# A nanobody against an ASCH domain-containing protein

The target, an ASCH domain-containing protein from Photobacterium: MLKMAIIDLLFLSRFEEDILAGKKTITIRDEADSHYEVGSRVNGVIYEESRVFCQLDITGVEPVSIDALNQSHAERENMPLSVLKDVLEEIYPKTRDLYVVSFQLVAK

The starting binder, a nanobody (VHH) of 120 residues: QLQLVESGGGLVQAGGSLRLSCTASGFTQAMGWFRQGPGKEREFVASILSRTGLTYYADSVKGRFTISRDNAKNTLYLQMNSLKSEDTAVYYCAAVEELSLSKSPEFDYWGKGTRVTVSS

Co-folded model of the target and the binder:
Amino acid sequence: MLKMAIIDLLFLSRFEEDILAGKKTITIRDEADSHYEVGSRVNGVIYEESRVFCQLDITGVEPVSIDALNQSHAERENMPLSVLKDVLEEIYPKTRDLYVVSFQLVAK
Amino acid sequence: QLQLVESGGGLVQAGGSLRLSCTASGFTQAMGWFRQGPGKEREFVASILSRTGLTYYADSVKGRFTISRDNAKNTLYLQMNSLKSEDTAVYYCAAVEELSLSKSPEFDYWGKGTRVTVSS
């Protein structure tokens, strides 16, 4: 029997509420964490607690420079643009070439 | 090898306050507090990113606990207010040097813990 591997998409725990409320519909990642297949279903996992909290359908993966992030990205991340850039620079200090991973919360 | 040393635990009355400290011996990108109560599994309390100061709290402590960091001293704090008997636990400082969301979630470094006892 062929067993399909389930891919985990890790989030800092502060984002759980926004994802579950549908307020956060993208996550921005470096190249190493950009290899999600559009149309696939992944587990949303809380980084600090190692806890699956939802399932997400991947709807897009698009390259972006951090310098090209705009108000649309900020709205879909549910945070001010300046805060978004500051957090991304802390998490990904070695690159300015990032990827917008779009997703949709799977209804129960 | 990164070392984390907690201090500030003790005995405190319910409703009281206590401040925990954790000094790191080197660079950390993220730090946090975990706790383990009697007969319970270790649980997440709070975390902070070292540069931006972005924080998160477990629901059980929101509004009562405040995590903060003094980057000049490489020191993490947990201000605990309105303490309850269920806050009784050994509190552990934890850290990661470089956060990686593409790997399994794991704090790499842990302190030995500091005990907090909340009496009624």

Residues are numbered sequentially along each chain, without an antibody scheme. All structures here are computed, and each outcome reflects a predicted assessment of the interface rather than a measured affinity.

The site on the target combines a largely nonpolar patch (L10, L12, Y47 and I91) with charged groups, including E48, K94 and the helical residues R14 and E90. In the starting design, the binder's CDR3 loop covers the patch with L99, L101, P105 and F107. Its CDR2 loop gathers around target E90, while binder L54 and Y56 lie against target R14.

## CDR2 and the base of CDR3

Round 1 makes the replacement L54F, which is predicted to be deleterious. Binder L54 rests against target R14 and V87, whereas the phenylalanine variant cannot be placed reliably on the target. The ring may be too bulky, though an uncertain model cannot establish that. Leucine stays.

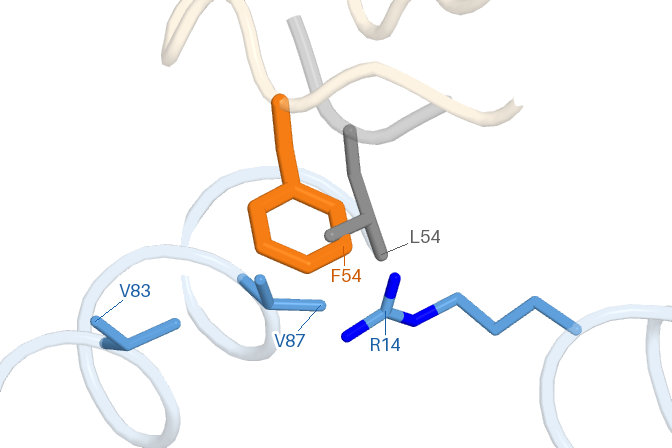
L54F near target R14, V83 and V87, with the old side chain in gray, the new one in orange and target residues in blue. Dashes in these pictures mark polar contacts in a single prediction; the description keeps to bonds found in a majority of the models.

In round 2, V96W is predicted to be deleterious and is set aside. Binder V96, at the base of CDR3, only grazes target Y47. With tryptophan there is no dependable model of the complex, perhaps because the indole needs more room than this position offers.

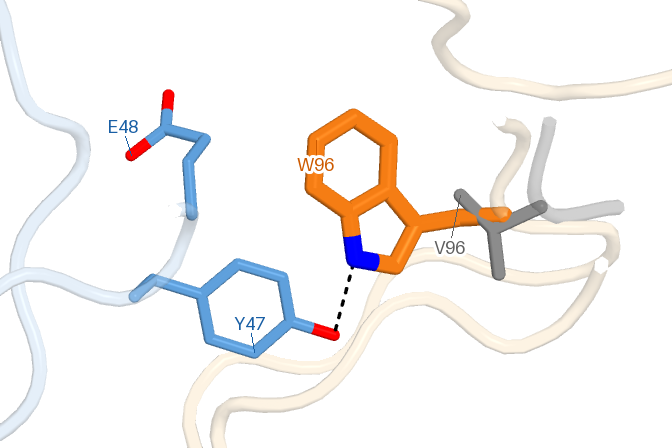
V96W beside target Y47 and E48.

## CDR3 over the nonpolar patch

Round 3 tries L101F, and the prediction is beneficial. Leucine contacts target L12, R29 and Y47; phenylalanine keeps L12 and Y47, and elsewhere binder Q29 gains a hydrogen bond to the backbone of target I91. A broad aromatic face plausibly covers the patch better than a branched chain. This variant becomes the best design so far.

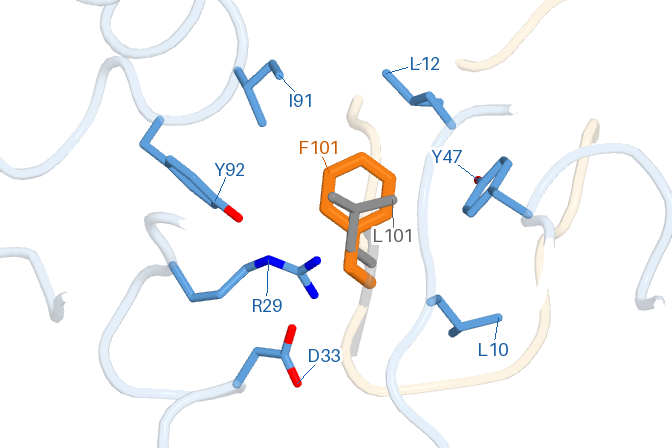
L101F among target L10, L12, R29 and Y47.

Round 4 combines S100F with F101L, a pair predicted to be deleterious. Beforehand, binder S100 brushes target Y47 and binder F101 lies against target L12 and Y47; afterwards, the binding geometry is uncertain. Returning to leucine undoes the previous gain. Since the variant differs from the start only by S100F, that ring is probably unwelcome too. Neither replacement is kept.

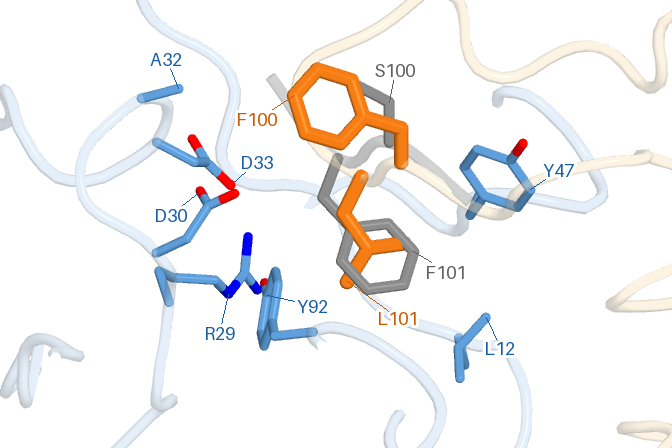
S100F and F101L with target residues including L12, R29, D33 and Y47.

E106S, in round 5, is predicted to be neutral. Glutamate and serine both make only glancing contact with target Y47, so the charge seems to matter little to the interface. The binder retains E106.

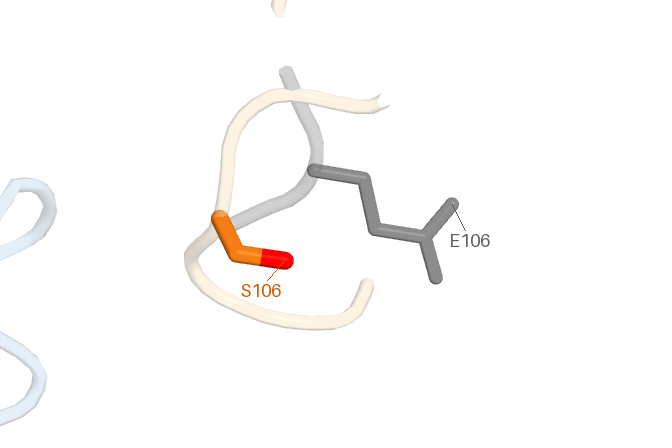
E106S, with no target residue close enough to be drawn.

## CDR1 and CDR2 at the polar groups

Round 6 brings A30Y and R51K, which together are predicted to be strongly beneficial. Binder A30 has no consistent partner, whereas Y30 lies against target L12 and E48 and hydrogen-bonds to the latter. Tyrosine suits such a boundary, offering a ring to nonpolar atoms and a hydroxyl to polar ones. Binder K51 loses the arginine's hydrogen bond to the backbone of target D86 but preserves the contacts with target E90.

Elsewhere, binder V96, F101 and S102 gain contacts with target Y47, R29 and A32 respectively, and binder Q29 loses its bond to target I91. The two replacements are not tested separately, so the gain belongs to the pair, and both are carried forward.

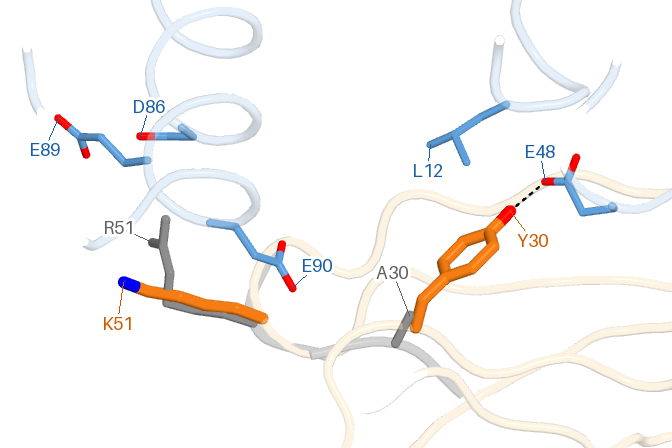
A30Y and R51K with target L12, E48, D86 and E90.

Round 7 introduces Y56D, predicted to be beneficial. The binder's tyrosine leans on target S13 and R14. Aspartate keeps both contacts and adds hydrogen bonds to S13 and the backbone of R14, although binder P105 loses its hold on target S50. Target S13 and R14 begin a helix, where free backbone NH groups commonly welcome a carboxylate, which may explain the gain. D56 joins the best design so far.

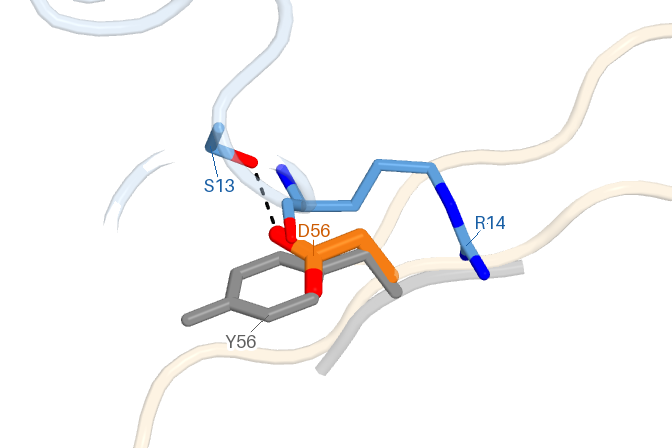
Y56D beside target S13 and R14.

## Around target L12 and Y47

For L99I, in round 8, the prediction is neutral. Both isomers sit against target Y47, suggesting that this contact tolerates a shift in branching. The binder keeps L99.

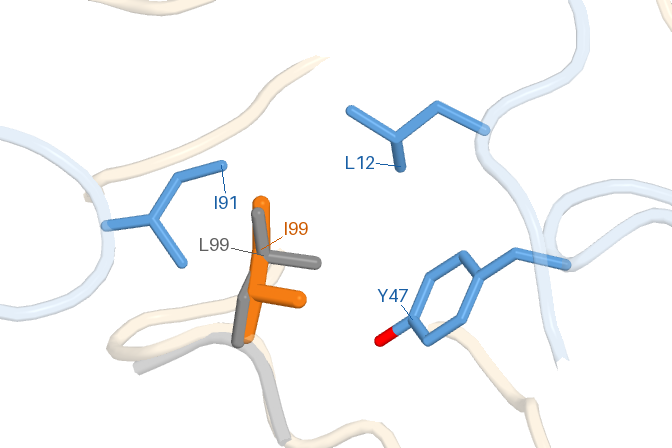
L99I with target L12, Y47 and I91.

Round 9 tests F101I, which is predicted to be strongly deleterious. Binder F101 spans target L10, L12, R29 and Y47, while isoleucine only skims the surface. Binder D56, S102 and F107 also lose packing against target S13, A32 and Y47 respectively. Phenylalanine, which stays, has now outranked both leucine and isoleucine, so reach and flatness appear to matter beyond hydrophobicity alone.

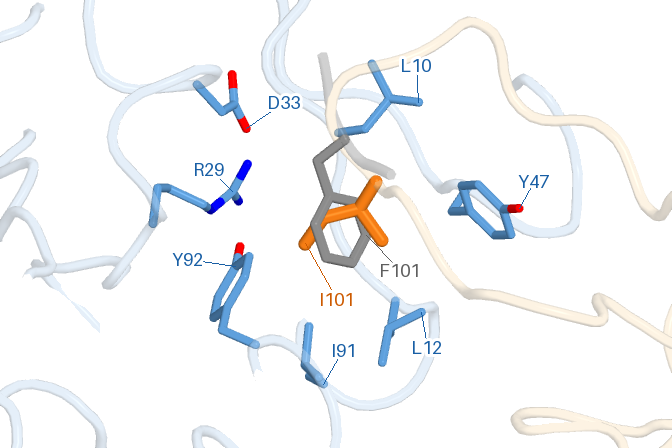
F101I among target L10, L12, R29 and Y47.

In round 10, Y30F and L99Y are jointly predicted to be strongly deleterious. Binder F30 touches target L12, Y47 and E48 but lacks the hydrogen bond to E48. Binder Y99 reaches target L12 and I91 as well as Y47, while binder V96 loses its contact with that tyrosine. The missing hydroxyl at position 30, crowding at position 99, or both could be responsible. The pair is dropped.

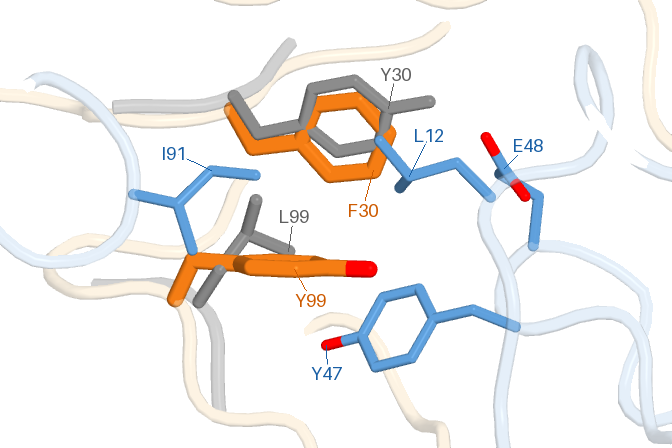
Y30F and L99Y with target L12, Y47, E48 and I91.

## The target's helices and the L10 side of the patch

Round 11 pairs L54F with P105N, and the result is predicted to be deleterious. Binder L54 here contacts target R14, and phenylalanine adds target F15, V83 and V87. Binder N105 keeps the proline's contacts with target L10 and Y47 and adds a hydrogen bond to target S50. These richer contacts do not explain the decline. L54F is also unfavorable alone in round 1, and losing proline may loosen CDR3. Neither is retained.

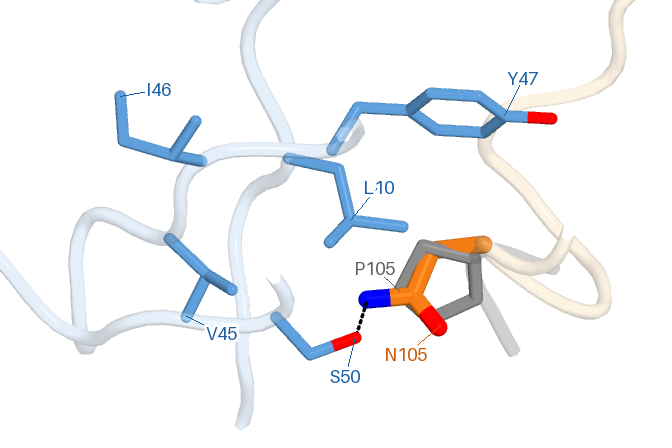
P105N near target L10, Y47 and S50.

Q29N and P105V, in round 12, are predicted to be deleterious together. In the best design so far, binder Q29 hydrogen-bonds to the backbone of target E90 and I91; asparagine, one methylene shorter, hardly reaches E90. Binder V105 keeps the proline's contact with target L10 but not with Y47. Either loss could matter, and the binder keeps Q29 and P105.

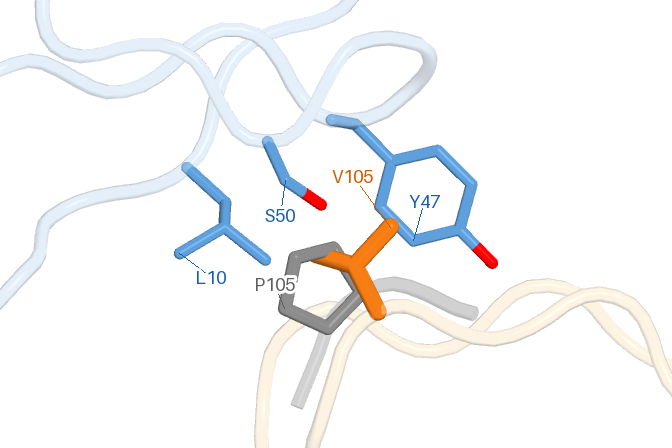
P105V with target L10, Y47 and S50.

## The rim of the interface

Round 13 makes K103L, predicted to be neutral. Both side chains scarcely meet target L10, so the added hydrophobicity apparently finds little to bury. Lysine remains.

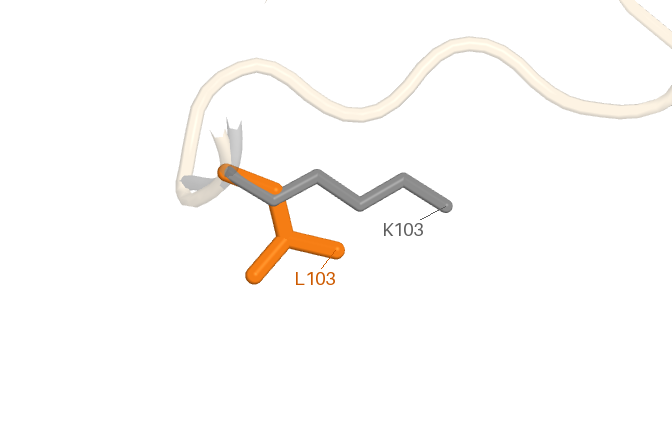
K103L, with no target residue near enough to be drawn.

The prediction for S100Q, in round 14, is neutral. Glutamine, like serine, only brushes target Y47, and a new contact between binder L99 and target I91 brings no evident advantage. The binder keeps S100.

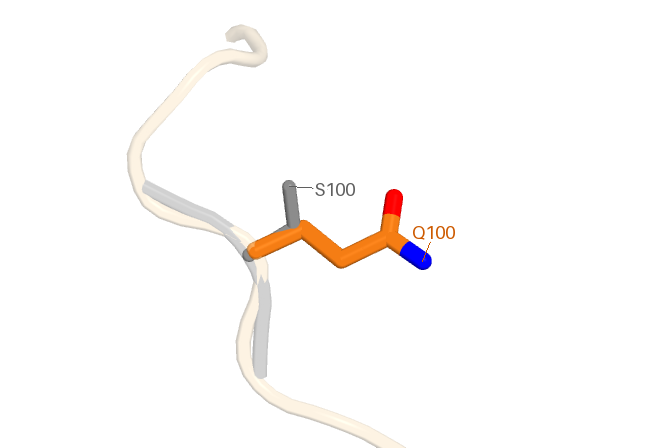
S100Q, with no target residue within drawing range.

Round 15 joins Q29F with E106V, a combination predicted to be strongly deleterious. Binder F29 rests on target P93 but forfeits the glutamine's hydrogen bonds to the backbone of target E90 and I91. At binder position 106, a backbone hydrogen bond to target Y47 disappears, and binder V96 also loses contact with Y47. As in round 12, the result is consistent with a need for glutamine's long polar side chain, without isolating it. Both replacements are discarded.

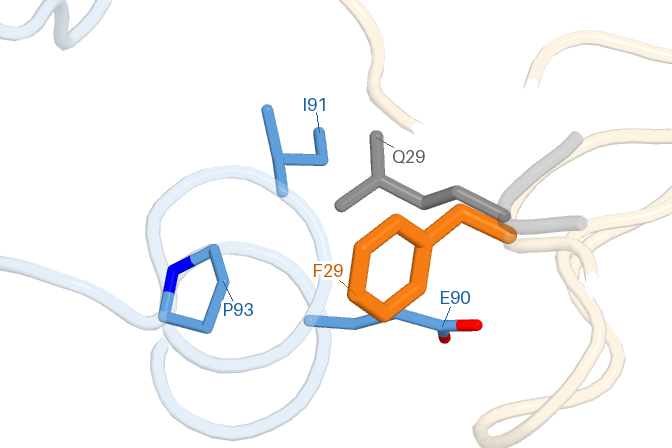
Q29F beside target E90, I91 and P93.

In round 16, T55S is predicted to be beneficial. Binder T55, in CDR2, makes a backbone hydrogen bond to target R14, whereas serine has only marginal contact with it. The contacts do not account for the gain, though removing a branching methyl group might ease the loop's conformation. S55 is carried forward.

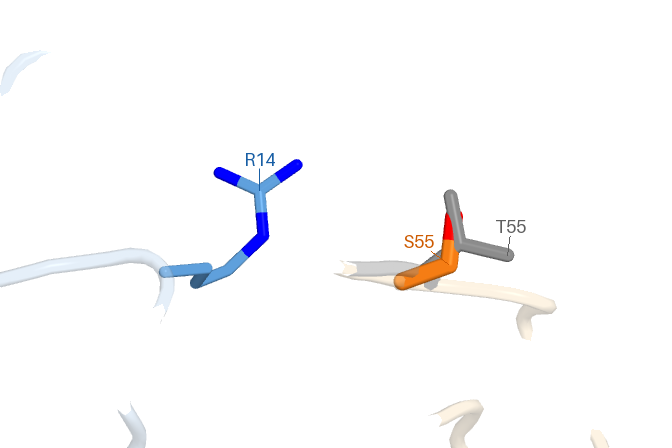
T55S beside target R14.

## The whole interface

The best design overall carries A30Y, R51K, T55S, Y56D and L101F. Its interface is modelled with confidence, and the replacements together are predicted to be strongly beneficial relative to the start.

Its sequence: QLQLVESGGGLVQAGGSLRLSCTASGFTQYMGWFRQGPGKEREFVASILSKTGLSDYADSVKGRFTISRDNAKNTLYLQMNSLKSEDTAVYYCAAVEELSFSKSPEFDYWGKGTRVTVSS

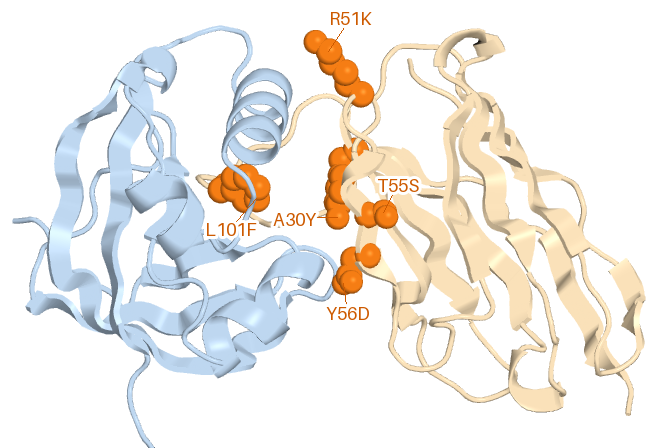
The final complex, with the target in pale blue, the binder in pale orange and side chains that differ from the start as orange spheres.

Over the target's nonpolar patch, the predictions favor an aromatic ring at binder position 101, supported by a medium aliphatic side chain at 99 and by V96, P105 and F107. Around the patch they favor well-placed polar groups: aspartate at 56 for target S13 and R14, tyrosine at 30 for target L12 and E48 (introduced together with lysine at 51), and probably glutamine at 29 for the backbone of target E90. Serine is preferred to threonine at binder position 55. Binder residues 49 to 52 hold target E90, and binder E98 pairs with target K94, in both the starting and final designs.

The predictions disfavor large rings at binder positions 54 and 96, and probably 100, along with leucine or isoleucine at 101 and combinations that remove the hydrogen bonds of Q29 or Y30. They offer little reward for modest changes at the lightly engaged binder positions 100, 103 and 106.